# Tuning a minibinder against a GNAT family acetyltransferase

The target is an acetyltransferase (GNAT) family protein from Pseudomonadota.

Target sequence: MDEALAVNFQPWRPADRDAGLALFDSNVPKYFAEQERQDFLDHVDVLPGPYFLLMDAGDSPVGCGGYAREKDRPGSAALCWGMIRGDRHGQGLGDALLRFRLDQIAVDPAFHEVRIETSQFSRGFFARYGFVPTRQVVDGFAPGIDLIAMTLDLAAYRARRT

Starting binder sequence: SLTEEVKKVYREMKKKFPDYKFNLVIYKSDALNALVFHFTFKKDEDSYNVLDLDYYFDTKELELMNLTDVKTEAKEDLKKRLKEIMQ

Predicted complex (target, then binder):
């Protein structure tokens, strides 16, 4: 039985746009609403910070995600548009994507916290890694998809990472 | 290979803890200069566990590494760490 998944994190390229859209669309309607599609495209077309495509051993896109410095909040990084291909959930890929991004942020001593705006469907996932909710807006992303802002203190993350 | 040792350890753990669902994701981290083994294992909502094992290499060594067939002297250490967490 082979359950180990080898993945490569590739820096995002403009050519990855269609792969990113396929990843986004595979998470509609359960995790994203169709109306968020343009917001995702605006992010990857601008790239306010590092963004990555996750490739499996067969060079098939299985996820994407990134982070960016918060413009008006010194020392804060925001996780941006993290997702796993809809048929690949439950295999630890989302956990690996989160750990990869947190380590990219944590090695930079300029950051002291990580923030995310996520949905009620993923709140429990981030809570397992020490994120705590700070604000909630019902239907904040779309009808039926709430905006839940959460924050991770990097001091605690850095201490646990040993 | 480290990949084959991980499969062997997974099969041993699965036999010993048949109610757990195990996942392992392996990737290179340039931020850490490490090969990362990211394990998740879950029995129920109250028994969800994450283990991160980092194997550090210099940048050149890491770039040349084949993720599907990593040979390392850390095979015994991997088995030990997994068993400690599952106890």
């Amino acid at each position: 039985m082979d359950e180990a998944l080898a993945v490569n994190f590739q820096p995002w390229r403009p050519a990855d746009r269609d792969a990113g859209l396929a990843l986004f669309d595979s998470n509609v309607p359960k995790y994203f609403a169709e109306q968020e599609r343009q917001d995702f495209l605006d992010h990857v077309d601008v790239l306010p910070g590092p963004y990555f495509l996750l490739m499996d051993a067969g060079d098939s896109p299985v996820g994407c995600g990134g982070y960016a410095r918060e413009k008006d909040r010194p020392g804060s990084a925001a996780l941006c548009w993290g997702m796993i291909r809809g048929d690949r959930h439950g295999q630890g890929l989302g956990d690996a994507l989160l750990r990869f991004r947190l380590d990219q942020i944590a090695v930079d001593p300029a950051f002291h916290e990580v923030r995310i705006e996520t949905s009620q469907f993923s709140r429990g996932f981030f809570a397992r890694y020490g994120f705590v909710p700070t604000r909630q807006v019902v239907d904040g992303f779309a009808p039926g998809i709430d905006l839940i802002a959460m924050t991770l203190d990097l001091a605690a993350y850095r201490a646990r990472r040993t | 290979s480290l990949t084959e040792e991980v499969k062997k350890v997974y099969r041993e753990m699965k036999k010993k803890f048949p109610d757990y669902k195990f996942n392992l994701v392996i990737y290179k981290s340039d931020a850490l200069n490490a090969l990362v083994f990211h394990f998740t294992f879950k029995k129920d909502e109250d028994s969800y566990n994450v283990l991160d094992l980092d194997y550090y290499f210099d940048t050149k060594e890491l770039e040349l590494m084949n993720l599907t067939d990593v040979k390392t002297e850390a095979k015994e250490d991997l088995k030990k760490r997994l068993k400690e967490i599952m106890q």

Everything said here about structure and binding comes from computational prediction, not from measurement.

## The central sheet

The first mutant was p.Tyr27Arg + p.His38Tyr. Predicted outcome: loss of affinity. In the binder's first strand, Tyr27 had rested against the target's Val7, Phe9, Ala96 and Phe100. Arginine made a salt bridge to the target's Asp103 but let go of Ala96, while tyrosine at 38, in the second strand, gave up histidine's contact with the target's Asp95. A charged side chain may be a poor substitute for a ring on so hydrophobic a patch, though either substitution could have been responsible. The starting design remained the running best.

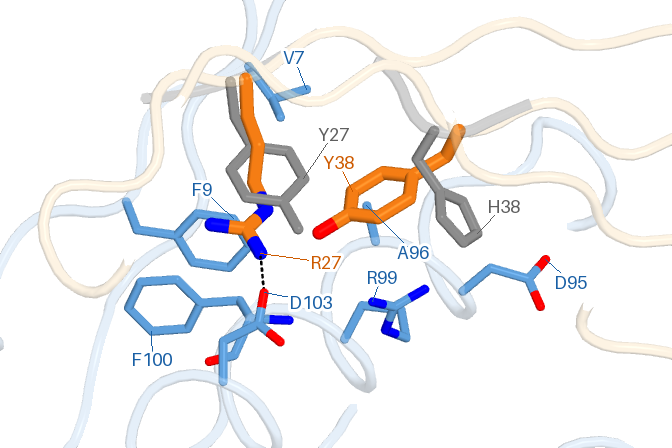
The p.Tyr27Arg + p.His38Tyr substitutions beside target Val7, Phe9, Asp95, Ala96, Phe100 and Asp103, with old side chains gray, new ones orange and target residues blue. The close-ups each come from a single predicted structure, whose polar contacts are dashed; the text follows the consensus of the predictions, so the two can differ.

On this prediction, p.Val25Tyr + p.Val50Phe would make binding weaker. The binder's Val25 had nestled among the target's Val7, Gly92, Leu93 and Ala96. Tyrosine reached out to the target's Leu5 and Gln91, but both it and the binder's Tyr27 lost touch with Ala96. Phenylalanine at 50, in the third strand, simply kept valine's contact with the target's Tyr129. The extra bulk may have disturbed a close fit, and the pair was dropped.

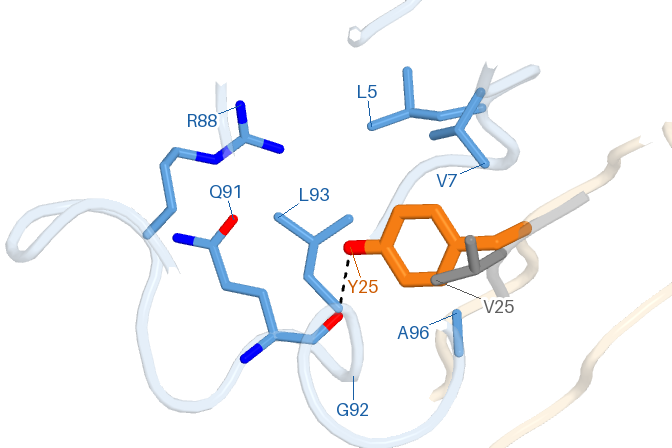
The p.Val25Tyr substitution among target Leu5, Val7, Gln91, Gly92, Leu93 and Ala96.

Honestly, the p.Asp52Asn + p.Tyr56Phe mutant looked like an improvement in the prediction. In the binder's third strand, Asn52 replaced aspartate's salt bridge to the target's Arg99 with a hydrogen bond, and neighboring Asp54 lost its bridge to the target's Arg161. Position 56 had no lasting contact with the target as either residue. Fewer charge pairs do not readily explain a gain, but both substitutions went into the running best.

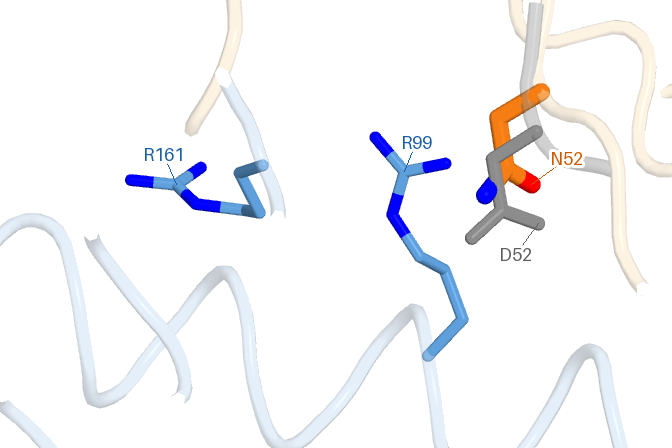
The p.Asp52Asn substitution near target Arg99 and Arg161.

## The first strand and its surroundings

With p.Lys21Met + p.Leu32Met, the binder likely ranked below the running best in predicted binding. Its Lys21, in the first strand, had donated a hydrogen bond to the backbone of the target's Gly90, which a methionine side chain cannot do. In a binder loop, Met32 lay against the target's Asp103 just as leucine had. The missing hydrogen bond was a plausible cause, though it was not tested separately. Neither change was kept.

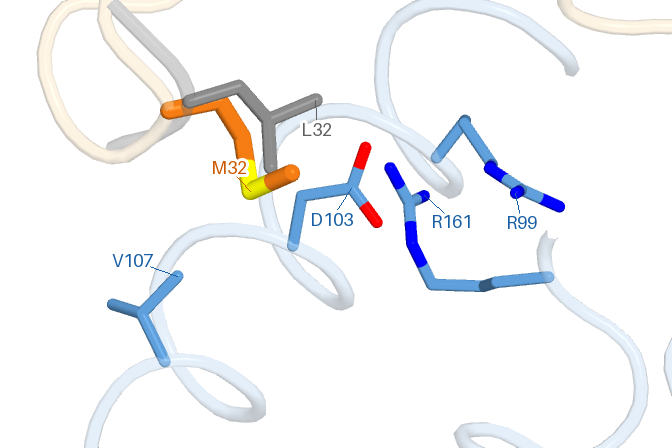
The p.Leu32Met substitution near target Arg99, Asp103 and Val107.

Next came p.Lys79Ile. Predicted outcome: loss of affinity. Position 79, in the binder's second helix, made no consistent contact with the target before or after, so the contacts offered no explanation. Lysine stayed in the running best.

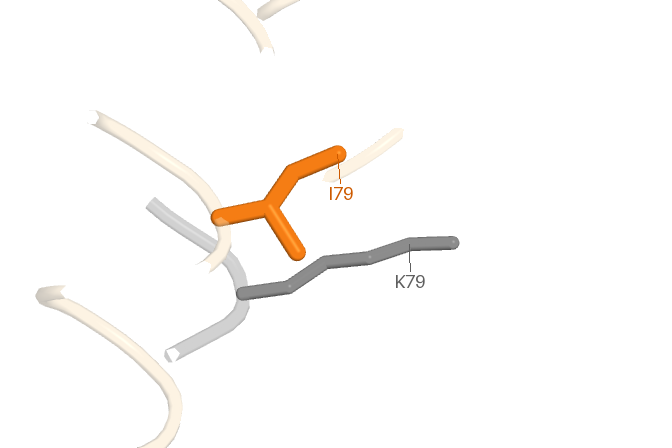
The p.Lys79Ile substitution, with no target residue close enough to draw.

On this prediction, p.Val25Gln + p.Tyr48Glu would make binding far weaker. The mutant could not be placed on the target with confidence, so there were no new contacts to read. It had given up Val25's hydrophobic fit, along with the binder loop residue Tyr48, which had hydrogen bonded to the target's Asp95 and leaned on Arg128. Burying a polar amide and putting a negative charge near Asp95 could each have been costly. The pair was discarded.

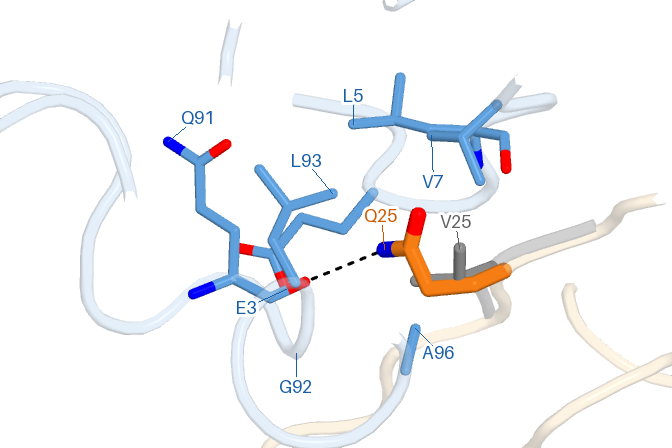
The p.Val25Gln substitution with target Val7, Gly92, Leu93 and Ala96.

Honestly, the p.Leu24Met mutant looked like a large predicted improvement. Locally, little changed: methionine touched the target's Ala4 and kept the backbone hydrogen bond to Leu5, as leucine had. Farther off, the binder's Asp54 regained its salt bridge to the target's Arg161, and the binder's Met65 settled against the target's Tyr157 and Arg160, while binder Asn23 slipped off target Gly92. The more flexible side chain perhaps let the sheet seat differently. Met24 joined the running best.

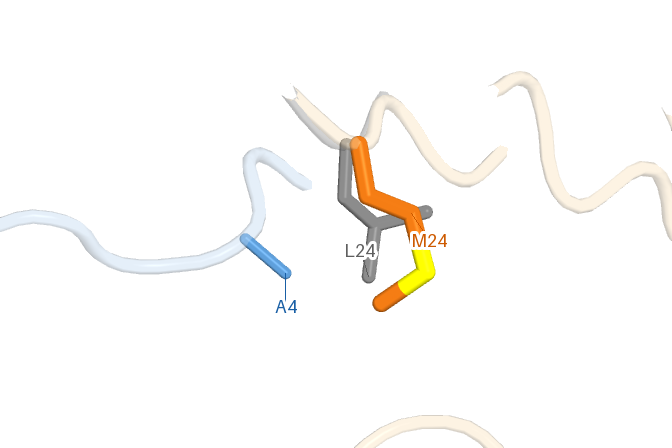
The p.Leu24Met substitution next to target Ala4.

## The outer strand and the loops

With p.Glu61Lys + p.Lys79Ile, the binder likely ranked above the running best in predicted binding, and both changes were carried forward. Neither position 61, in the fourth strand, nor position 79 held a contact with the target before or after. Elsewhere, the binder's His38 gained a hydrogen bond to the backbone of the target's Asp95, and the backbone of binder Asn66 gained one to the target's Arg160. Ile79 alone had fared worse earlier, so the benefit could have come from Lys61, the combination or the new Met24 background.

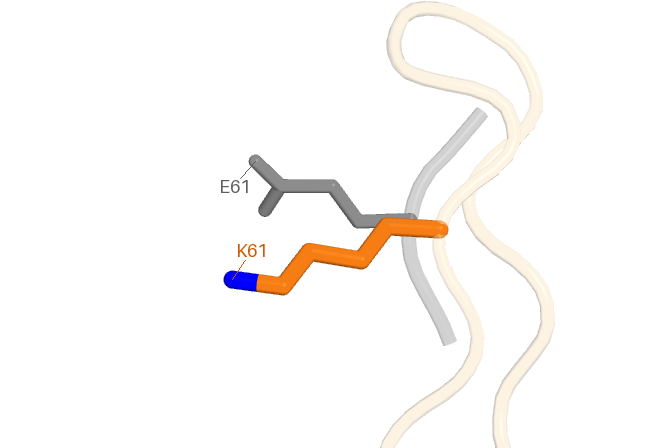
The p.Glu61Lys substitution, with no target residue near enough to show.

The next mutant was p.Tyr48Gln + p.Asp69Arg. Predicted outcome: loss of affinity. Gln48 hydrogen bonded to the target's Arg128 but abandoned tyrosine's hold on Asp95. In another binder loop, Arg69 traded aspartate's salt bridge to the target's Arg160 for a backbone hydrogen bond with Arg128 and contact with Gly130. The binder's first helix picked up contacts, but its Lys21, Met24 and Thr40 lost some, suggesting a shifted fit. Both original residues stayed.

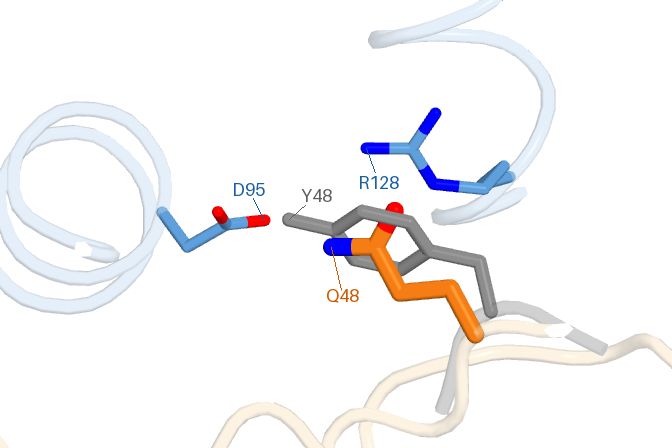
The p.Tyr48Gln substitution beside target Asp95 and Arg128.

On this prediction, p.Asn23Gly + p.Ala31Val would make binding essentially no different. Glycine at binder position 23 lost asparagine's hydrogen bond to the backbone of the target's Gly90 and only grazed Gln91. In the loop, Val31 kept alanine's contacts with the target's Gln104 and Val107 and added Asp103. The effects may have canceled, or both may have been small. The running best was unchanged.

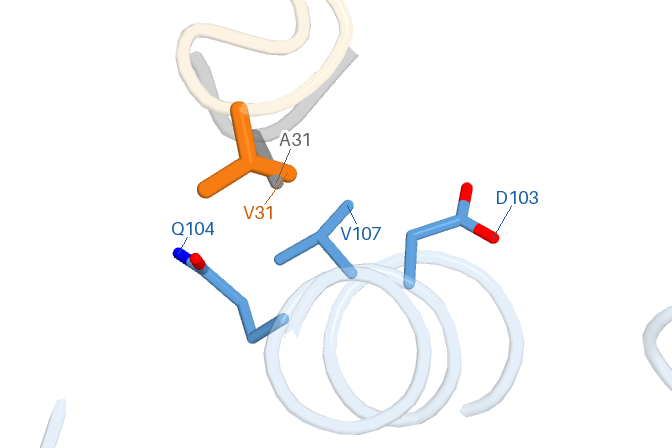
The p.Ala31Val substitution against target Asp103, Gln104 and Val107.

## Facing the target's arginines

Honestly, the p.Val50Leu + p.Met65Gln mutant looked like a step backward in the prediction. Leu50 kept contact with the target's Tyr129 and added Asp95. In the binder's fourth strand, Met65 had lain across the target's Tyr157, Arg160 and Arg161; glutamine hydrogen bonded to Arg99 and Arg161 but left Tyr157 and Arg160. The hydrogen bonds gained by binder His38 and Asn66 vanished, as did Asp54's bridge to the target's Arg99. The new polar contacts apparently did not repay those losses, and the mutant was set aside.

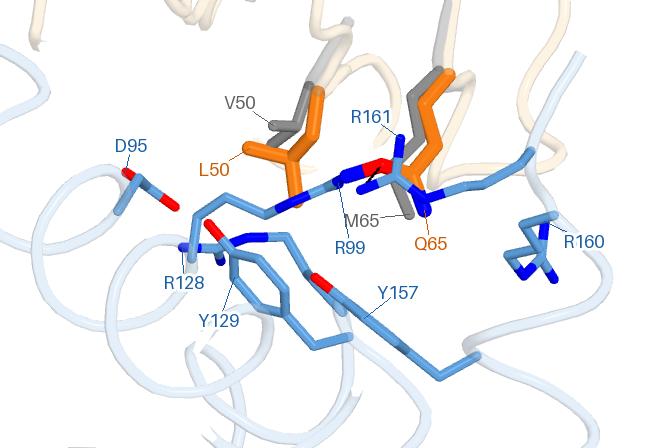
The p.Val50Leu + p.Met65Gln substitutions with target Asp95, Arg99, Tyr129, Tyr157, Arg160 and Arg161.

With p.Tyr48Asp + p.Met65Gln, the binder likely ranked below the running best in predicted binding. Asp48 formed a salt bridge with the target's Arg128, but the binder's Glu45 lost its own bridge to that arginine, and position 48 no longer reached the target's Asp95. Gln65 again bonded to the target's Arg99 and left Tyr157. Methionine may suit this site because it can pack against both a ring and the hydrocarbon stems of arginines, although Gln65 was never tried alone. Neither change was retained.

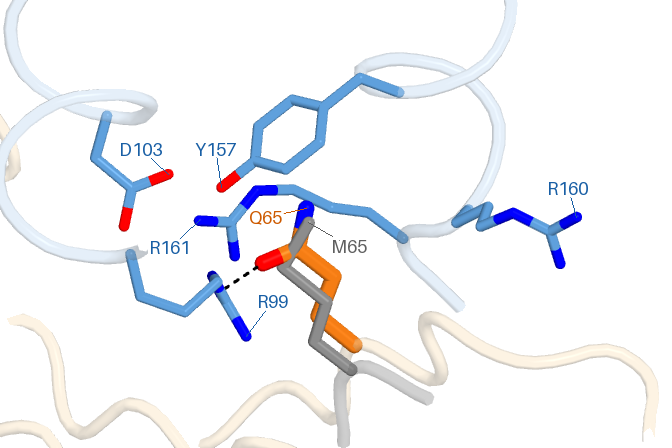
The p.Met65Gln substitution near target Arg99, Tyr157, Arg160 and Arg161.

## Around the rim

Then came p.Arg11Ala + p.Lys14Arg, both in the binder's first helix. Predicted outcome: no real change in affinity. Position 11 had no persistent target contact either way. Arg14 kept lysine's contact with the target's Asp2 and added a salt bridge, but a charge pair on a terminal loop is probably too exposed to contribute much. The running best stood.

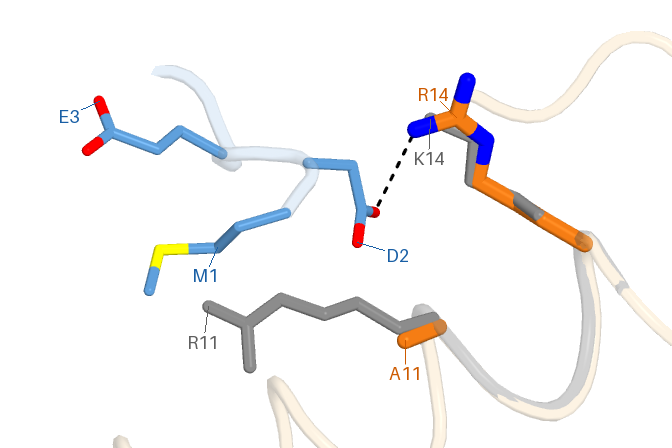
The p.Arg11Ala + p.Lys14Arg substitutions near target Met1, Asp2 and Glu3.

On this prediction, p.Asn52Thr + p.Asn66Ser would leave binding about the same. The binder's Asn52 by now only brushed the target's Arg99, and threonine made a hydrogen bond there to no evident benefit. Ser66 preserved the bond to the target's Arg160, understandably, since it came from the binder's backbone. Both asparagines stayed.

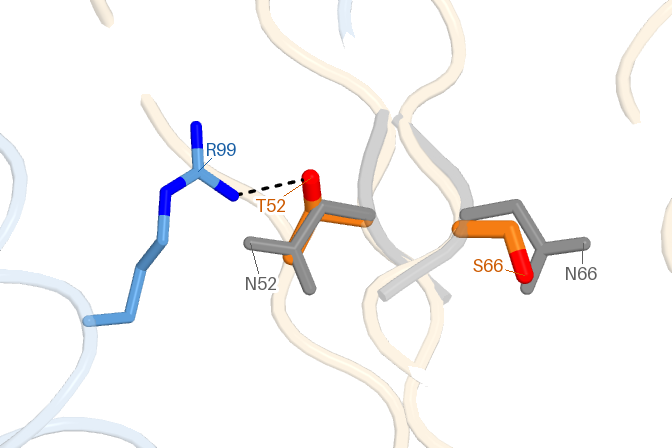
The p.Asn52Thr + p.Asn66Ser substitutions, with target Arg99.

Honestly, the p.Ala31Arg + p.Thr40Val mutant looked like a long step backward in the prediction. Arg31 kept alanine's contacts and added a hydrogen bond to the backbone of the target's Gln104. In the second strand, Val40 touched the target's Gly92 as well as Asp95, while the binder's His38 lost its hydrogen bond to the Asp95 backbone. A bulky charge at 31 or a missing hydroxyl beside that aspartate may have hurt, but the contacts hardly accounted for so large a drop. The pair was dropped.

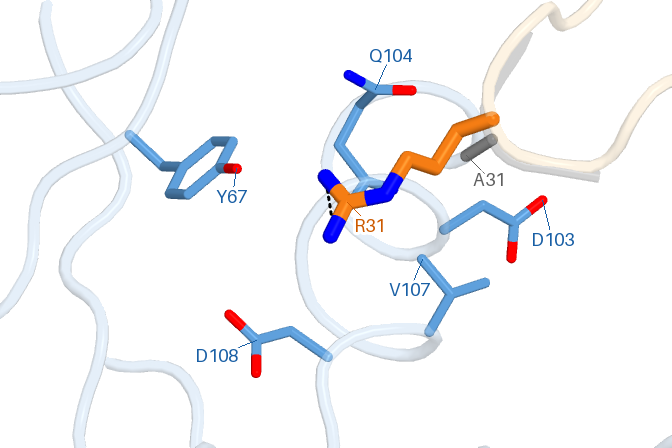
The p.Ala31Arg substitution near target Asp103, Gln104, Val107 and Asp108.

With p.Asn23Ala, the binder likely ranked alongside the running best in predicted binding. Alanine still touched the target's Gln91 but could not hydrogen bond to the Gly90 backbone. Together with the earlier glycine mutant, this suggested that the bond was dispensable. Asn23 was left in place.

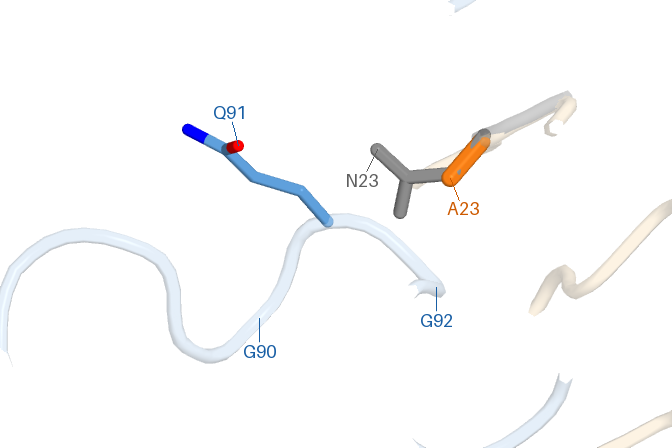
The p.Asn23Ala substitution beside target Gly90, Gln91 and Gly92.

## What this target wants

The best design overall carried p.Leu24Met + p.Asp52Asn + p.Tyr56Phe + p.Glu61Lys + p.Lys79Ile. It was predicted to bind far better than the starting design, with a confidently modeled interface.

Final binder sequence: SLTEEVKKVYREMKKKFPDYKFNMVIYKSDALNALVFHFTFKKDEDSYNVLNLDYFFDTKKLELMNLTDVKTEAKEDLIKRLKEIMQ

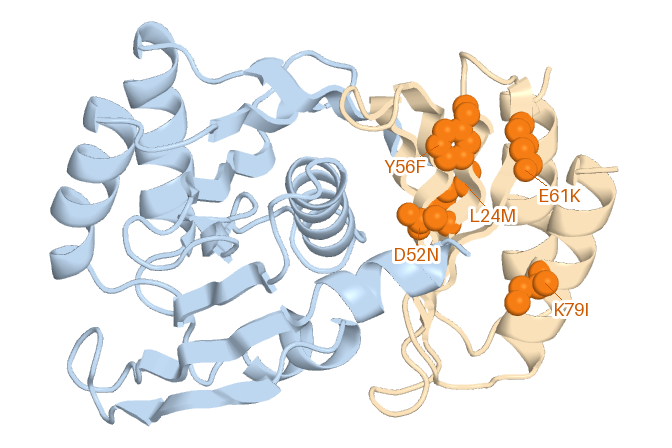
The whole final complex, with the target pale blue, the binder pale orange and side chains that differ from the start shown as orange spheres.

The predictions favor a binder strand that pairs, through the backbone of positions 24 and 26, with the target's Leu5 and Val7. Methionine at 24 was the only substitution to bring a predicted gain by itself. Beside it, they favor a compact hydrophobic residue at 25 and an aromatic ring at 27, covering the target's Val7, Phe9, Leu93, Ala96 and Phe100.

Around the target's Asp95, the favored binder residues are His38, Thr40 and Tyr48, with Lys21 reaching the backbone of target Gly90. Toward the target's arginines, the preferred design has neutral Asn52, acidic Asp54 and Asp69, and hydrophobic Met65, which also covers target Tyr157. Binder positions 11, 14, 23 and 66 appear tolerant.

The predictions argue against bulky or polar residues at 25, arginine at 27 or 31, glutamine at 65, and smaller polar or acidic replacements for Tyr48, though each of these came with a second substitution. Above all, they do not favor trading established packing for an extra hydrogen bond or salt bridge.